# Designing a minibinder against a Spirochaetota anti-sigma factor antagonist

Target, an anti-sigma factor antagonist from Spirochaetota (possibly one domain of it): MKYVLEEGKGSVTIKIEEELLNTQNSEELKTILNELYIKGNRQIEMDLSRVKATNSSGIGKILFFYKKLSEEGGSLKIKAISKDLKETFKLLRLDKLFNL

Starting minibinder, 93 residues: MSEEEEEEEEEEEEEEEEEEFIKKTKGLLKMEIRLAKEVGKEPSDEIAEDIEELQELLEDAASFPPEERSIFYETLINLILMDIKELKKLKSQ

Predicted starting complex, target first:
Amino acid sequence: MKYVLEEGKGSVTIKIEEELLNTQNSEELKTILNELYIKGNRQIEMDLSRVKATNSSGIGKILFFYKKLSEEGGSLKIKAISKDLKETFKLLRLDKLFNL
Amino acid sequence: MSEEEEEEEEEEEEEEEEEEFIKKTKGLLKMEIRLAKEVGKEPSDEIAEDIEELQELLEDAASFPPEERSIFYETLINLILMDIKELKKLKSQ
């Protein structure tokens, strides 16, 4: 999976450089998020501006990590999102969860 | 009504709504599992993995913050409906 990590003040941003977040690269995303978590990151931001579509596996991984970080007083935030993917998030009610 | 009685009624209504969401989600997940078996093996293997993850998320839903649980269940329902829609397309060709 193509991605970029950007470190900010007290947070880390993962920018996903794939147009499709499918089952296979969602597993890679889970692995990357777990590595950030193991390193002690608790404030994680996702840039999904290049992601046009996803499936239930991709959404499931994002939800799982949102929950995991929330339980520990951290956060998973959506820093940026494409128009097409935002429409999918709205249909799934994720816009309210991520304040989009 | 006293504030304690109002809070108790609100808690009971929230528990009833949560129970309905859980019941609906479990029912839809059973339907998804049945449809995946009807479609066959290769397309349903990817969806079977998704089903296991959705079951795990449903089992862990109680650990979600209370104010977000209803949104979480609605999201799970919509994810399952997305899978069912895809499975129905595969079944009908």

The site was mostly helical. On the target, S56, S57, I59, G60, L63 and F64 ran through its middle, beside a hydrophobic patch formed by L92, L94 and L97. Around these lay a polar rim that included T23, E27, K30, K61, K67, E71 and R93. The binder met this surface with helix 2, helix 3 and the loop between them.

All structures and binding outcomes here were computed, and none was measured. Each mutant was built on and compared with the template, the best design up to that point. Replacements always refer to the binder.

## The middle of the site

The first mutant combined S63E and L79N. Binder S63 had hydrogen-bonded to target K67 and E71, while binder L79 lay against target S56, I59 and L92. In the computational screen, the pair was predicted to weaken binding, and the starting design remained the template. The mutant could not be placed reliably on the target. A polar amide among hydrophobic residues and an acid near target E71 were both plausible liabilities.

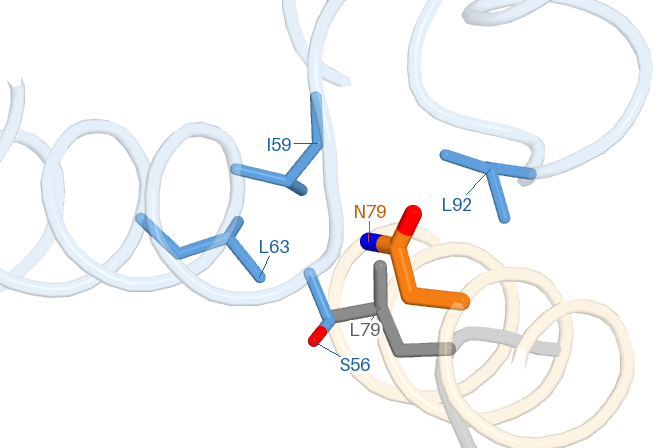
L79N, laid onto the starting pose, is shown with target S56, I59, L63 and L92, with the old side chain gray, the new one orange and target residues blue. Here and below, any dashes link polar atoms that lie close in one sampled model; the text follows the consensus of the predictions, so the two can differ.

T75V accompanied L79V. Binder T75 had touched target L63 and L94 and hydrogen-bonded to the L92 backbone, one turn from binder L79. As a result of these replacements, predicted affinity was gained, and both entered the template. V75 lay against target L63, R93 and L94, V79 kept only target S56, and binder N78 picked up the bond to the L92 backbone. Compact nonpolar side chains may have let helix 3 sit more snugly.

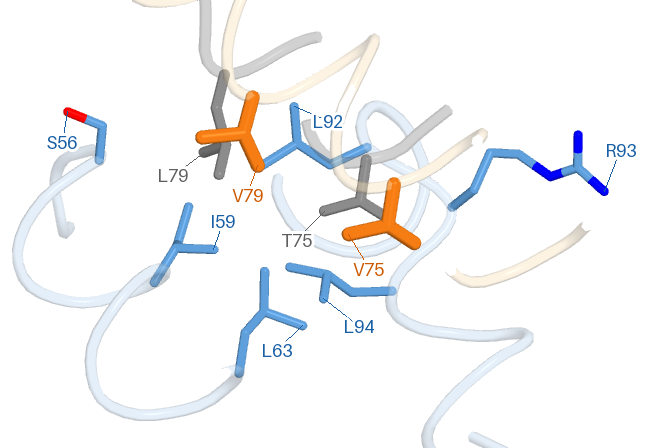
T75V and L79V are shown with target S56, I59, L63, L92, R93 and L94.

A36I and L54F changed residues in helices 1 and 2 that had made no lasting contact with the target. Placed in the template, they shifted modelled binding favorably and were kept. I36 stayed off the interface, whereas F54 reached target S56. The ring probably filled spare room, although an effect of I36 on the fold could not be excluded.

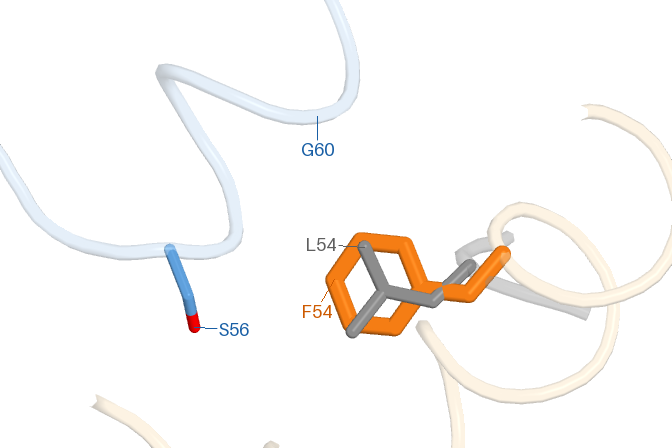
L54F is shown with target S56 and G60.

## The K67 rim and helix 3

E46Q and D60T each removed an acid from helix 2. Binder E46 had touched target T23, and D60 had formed a salt bridge with target K67 while lying near the like-charged E71. In essence, the pair left predicted binding as it was, and neither was retained. Q46 still touched T23, and T60 hydrogen-bonded to K67. Relief from repulsion may have offset the lost bridge.

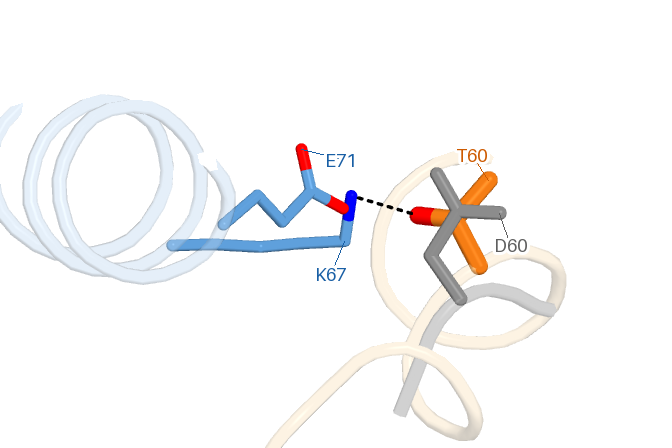
D60T is shown with target K67 and E71.

V79Y and D83E enlarged binder residues at target S56, which V79 had touched and D83 had hydrogen-bonded. With the template as the baseline, they sharply lowered computed affinity and were dropped. Y79 spread across target S56, I59, G60 and L63, while E83 touched S56 without the bond. The added contacts did not help, perhaps because tyrosine was too bulky for this spot.

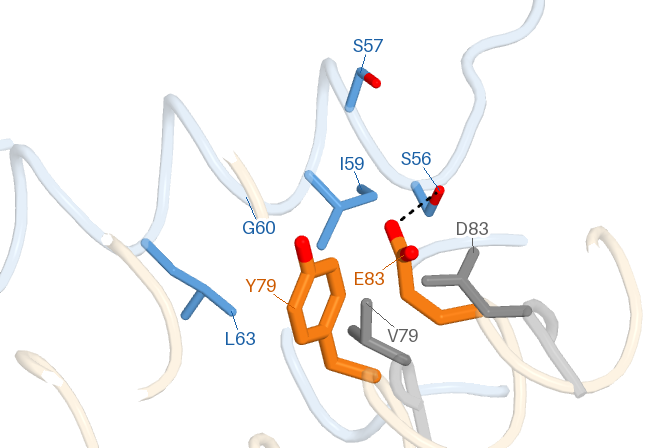
V79Y and D83E are shown with target S56, S57, I59, G60 and L63.

F64R was paired with I71M. Binder F64, in the loop, had rested on target Y66 and K67, and binder I71 on target K96 and L97. The model suggested that affinity ended up lower than before, so the template stood. M71 kept the same partners. R64 hydrogen-bonded to target S70 and the K67 backbone but left Y66. Polar bonds beside a lysine may have been a poor exchange for nonpolar contact.

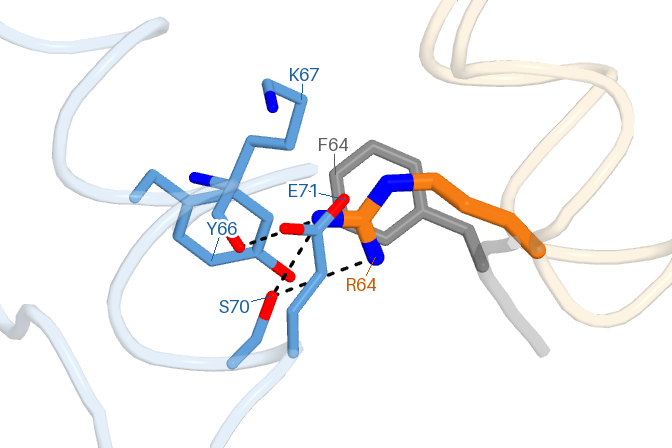
F64R is shown with target Y66, K67, S70 and E71.

F64I changed the same loop residue, together with E49F, which removed an acid lying near target E27. The screen predicted essentially unchanged binding, and neither was adopted. I64 preserved contact with target Y66 and K67, suggesting that a nonpolar side chain there need not be aromatic. F49 reached target S56 and G60, but binder D50 lost a salt bridge to target K61.

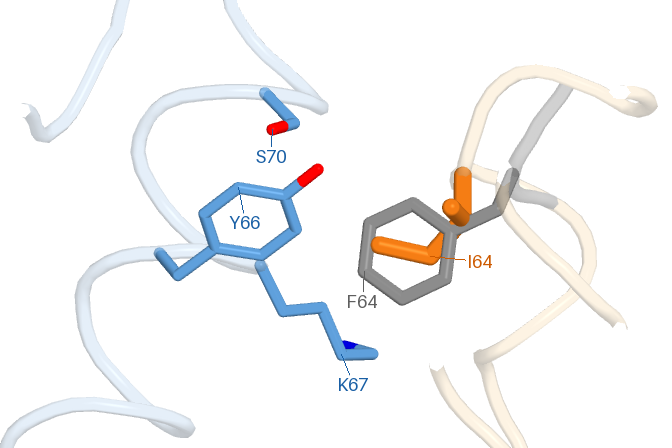
F64I is shown with target Y66, K67 and S70.

D60G and D83F removed the acid between target K67 and E71 and the acid bonded to target S56. Predicted affinity rose as a result, and both joined the template. G60 of the binder only grazed K67, and F83 lay against S56. Along helix 2, binder E49 gained a salt bridge to target K30, and E53 reached target F64. Covering S56 with a ring and easing repulsion near E71 could each have contributed.

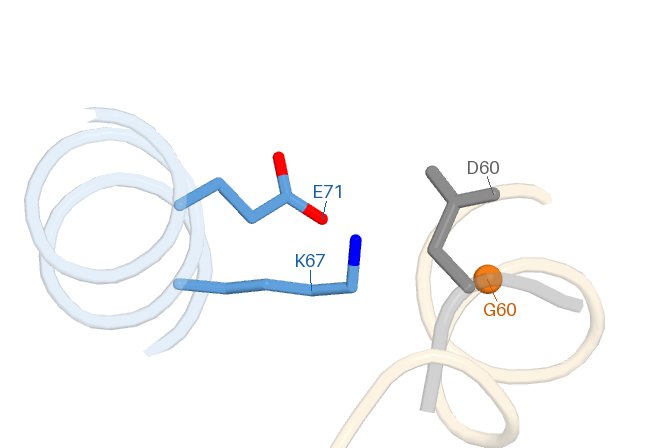
D60G is shown with target K67 and E71.

I77V and L90I were conservative changes to helix 3 residues with no persistent target contact. In the template, they left modelled binding about where it was and were not kept. The new side chains also stayed clear of the target, which probably explained the indifference.

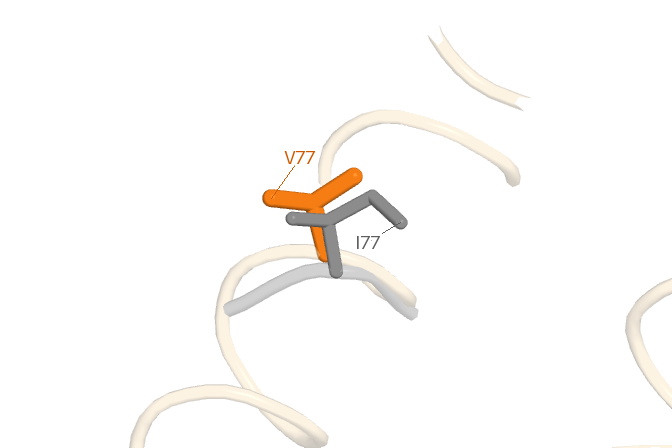
I77V is shown, with no target residue close enough to be drawn.

## Around target R93, S56 and S57

E74N came with V75L. Binder E74 had formed a salt bridge with target R93, and V75 had nestled among target L63, R93, L94 and L97. The pair greatly reduced predicted binding and was discarded. N74 lost touch with the target, L75 no longer met L63, and binder I71 came away from target R93 and K96. The missing charge pair, a leucine too large for the hollow, or both could have been responsible.

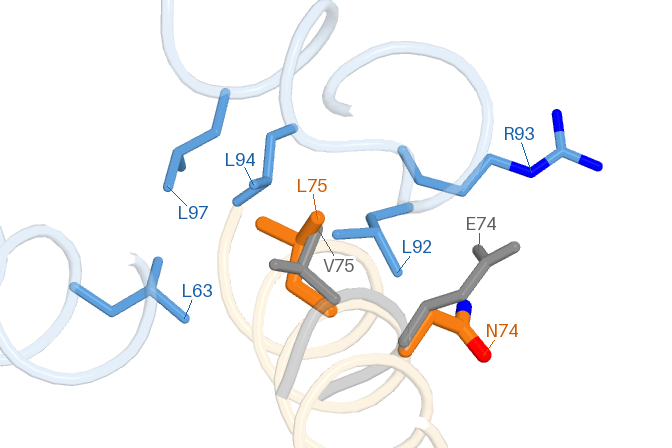
V75L and E74N are shown with target L63, L92, R93, L94 and L97.

E49A and E86D shortened the binder's salt-bridge partner for target K30 and an acid that had hydrogen-bonded to both the side chain and backbone of target S56. Relative to the template, computed affinity fell, and neither was kept. A49 merely brushed target E27, and D86 lost the backbone bond. Both positions may have needed more reach.

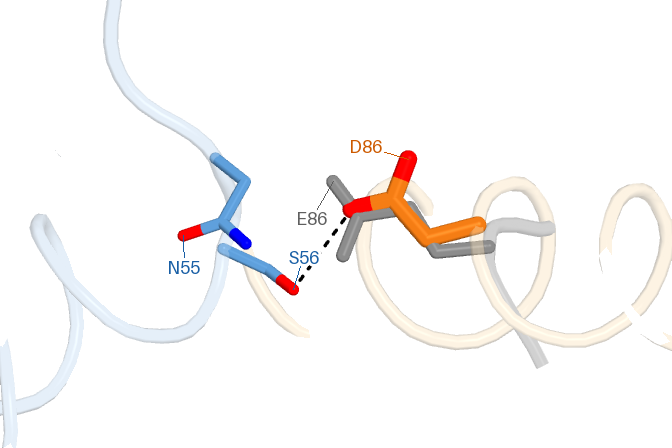
E86D is shown with target N55 and S56.

F54Y and E86K added a hydroxyl to the ring lying over target S56 and G60 and reversed the charge of the acid bonded to S56. The model put affinity far lower than before, and the template was unchanged. Y54 hydrogen-bonded to the target backbone at S56 and G60, but K86 made no lasting contact. Lysine could not accept glutamate's hydrogen bonds, and burying the hydroxyl may have added a cost.

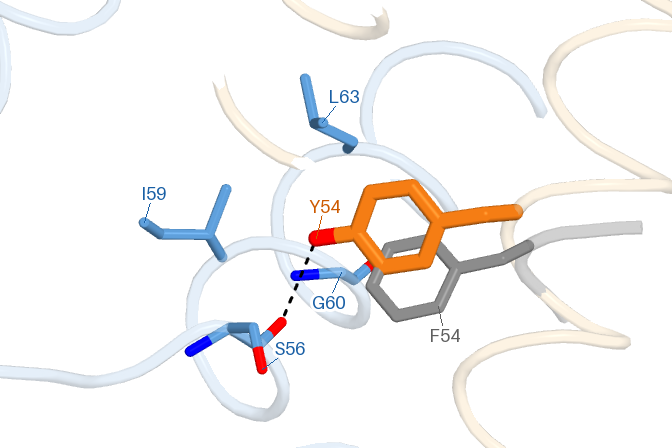
F54Y is shown with target S56, I59, G60 and L63.

D50L was combined with V75T, a reversion within the target's leucine patch. Binder D50, though near target E27, had hydrogen-bonded to target S57 and formed a salt bridge with K61. The screen predicted weaker binding, and both were set aside. L50 touched S57 without either polar interaction. T75 bonded to the target R93 backbone, but its hydroxyl probably suited the surrounding leucines less well than valine's methyl group.

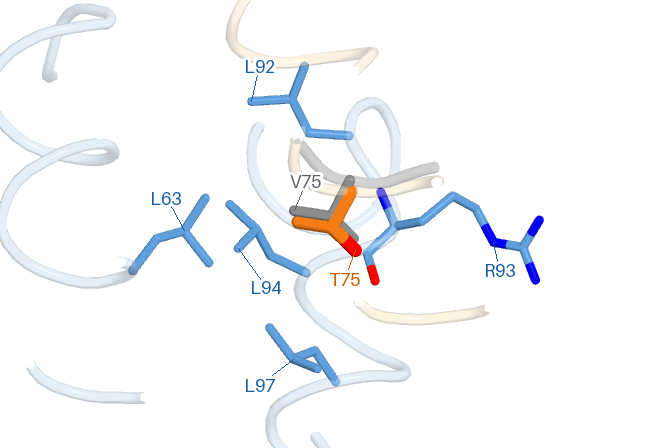
V75T is shown with target L63, L92, R93, L94 and L97.

D50K altered that same aspartate, alongside E46N, at a glutamate that had touched target T23 and E27. Predicted affinity was lost as a result, and the template stayed. N46 fell out of contact. K50 kept the bond to target S57 but could not pair with K61. Both replacements of D50 thus gave up that bridge, suggesting that the negative charge mattered.

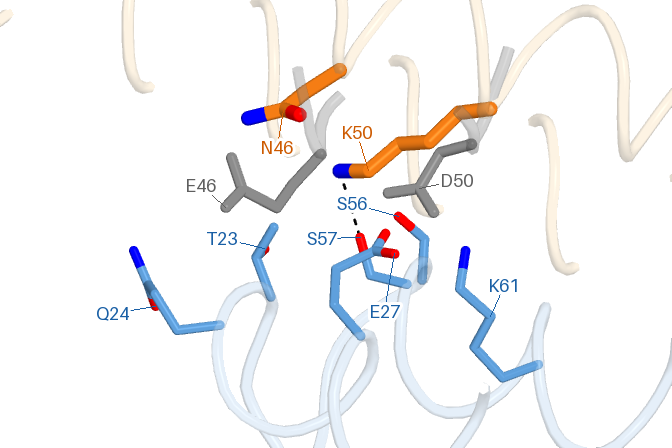
D50K and E46N are shown with target T23, Q24, E27, S56, S57 and K61.

V79I and F83N changed the valine touching target S56, I59 and L63 and the ring covering S56. Introduced into the template, they shifted modelled binding unfavorably and were dropped. I79 lost L63, N83 hydrogen-bonded to S56, and several helix 2 contacts disappeared. Extra bulk at 79 or lost nonpolar cover at 83 may have unsettled the fit.

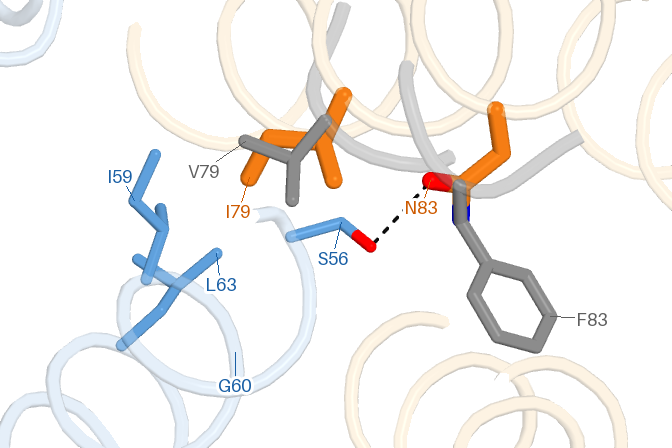
V79I and F83N are shown with target S56, I59, G60 and L63.

L76F and F83Y enlarged a leucine that had only skimmed target L63 and the ring at target S56. Together they cut predicted binding severely, and neither was retained. F76 met L63 and Y83 still met S56, but binder D50, I71 and F72 each lost contact elsewhere. Crowding was a possible cause, though the contacts did not clearly account for so large a drop.

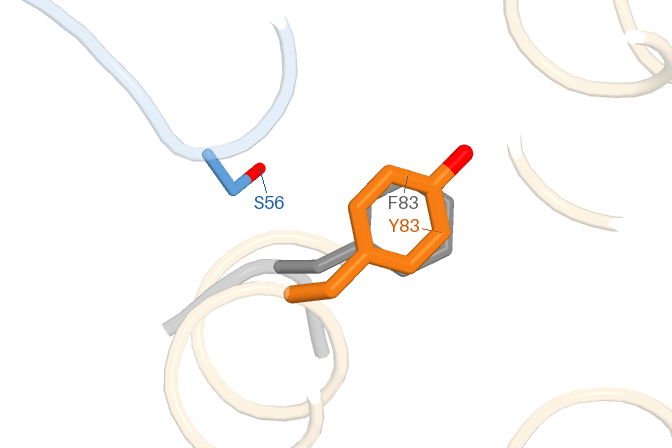
F83Y is shown with target S56.

## Around target L63 and F64

L57M was paired with P65R. Binder L57 had lain against target L63, F64 and K67, while the loop residue P65 had no regular target contact. Against the template baseline, the pair raised computed affinity and was carried forward. M57 kept L63 and F64, R65 stayed off the target, and binder F72 and M82 gained target L63 and L92, respectively. A flexible methionine or a loop freed of proline may have let the helices settle.

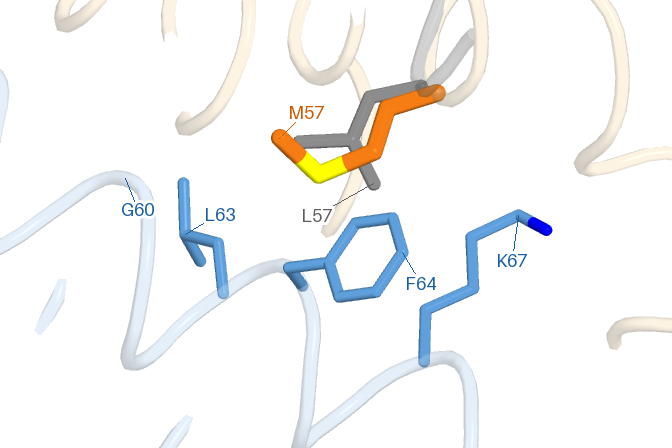
L57M is shown with target G60, L63, F64 and K67.

M57L reversed the methionine at target L63 and F64, and E68L replaced a glutamate at the fringe of target Y66. The model left affinity about where it had been, so the template stood. L57 touched target F64 and K67, and L68 remained peripheral. Unless L68 masked a loss, methionine was probably not essential, and the earlier gain may have owed more to P65R.

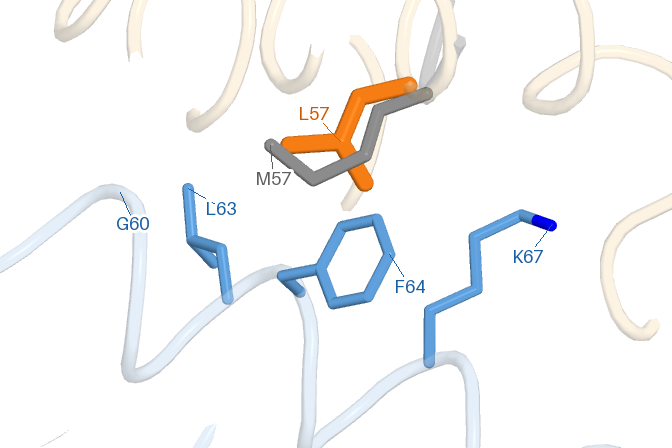
M57L is shown with target G60, L63, F64 and K67.

S44T, at a loop residue away from the interface, accompanied V79L, at the valine touching target S56, I59 and L63. The screen predicted weaker binding, and both were dropped. T44 stayed away from the target. L79, like isoleucine before it, lost L63, and binder F54 lost target G60. This again pointed to limited room at position 79.

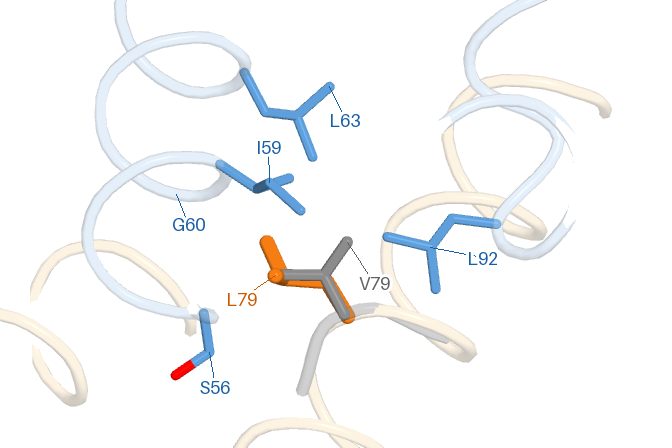
V79L is shown with target S56, I59, G60, L63 and L92.

## What the target wants

The best design carried A36I, L54F, L57M, D60G, P65R, T75V, L79V and D83F. It had a confidently modelled interface and was predicted to bind far better than the start.

Its sequence: MSEEEEEEEEEEEEEEEEEEFIKKTKGLLKMEIRLIKEVGKEPSDEIAEDIEEFQEMLEGAASFRPEERSIFYEVLINVILMFIKELKKLKSQ

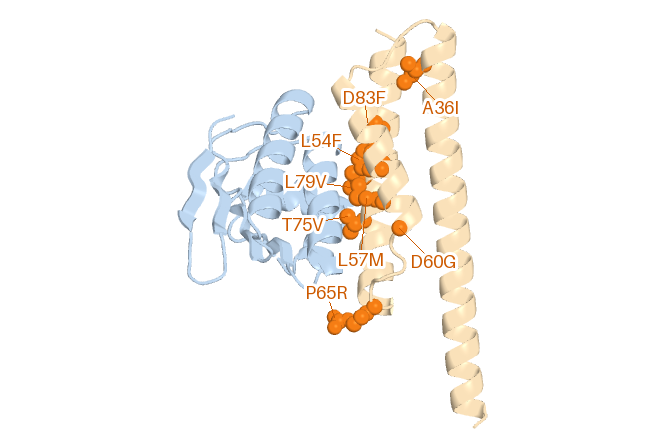
The whole final complex is shown with the target pale blue, the binder pale orange and the side chains that differ from the start as orange spheres.

Because replacements came in pairs, preferences at single positions remained inferences. The predictions favored a compact nonpolar center, with binder V75 among target L63, L94 and L97, and V79 against target S56, I59 and L63. Around it they favored phenylalanine at binder 54 and 83, over target G60 and S56, methionine or leucine at 57 against target F64, and phenylalanine or isoleucine at 64 against target Y66. Binder I71 and F72 extended this cover to target L97.

At the rim, the predictions favored keeping binder D50 for target S57 and K61, E74 for target R93, and the full-length E86 for target S56. Binder E49 and E53 paired with target K30, whereas the acid at binder 60 appeared dispensable.

The predictions disfavored mutants with anything larger or more polar than valine at binder 75 or 79, tyrosine at 54 or 83, arginine at 64, or loss of the acid at 50, 74 or 86. Extra hydrogen bonds or a wider footprint did not reliably improve predicted binding, and close fit seemed to count for more.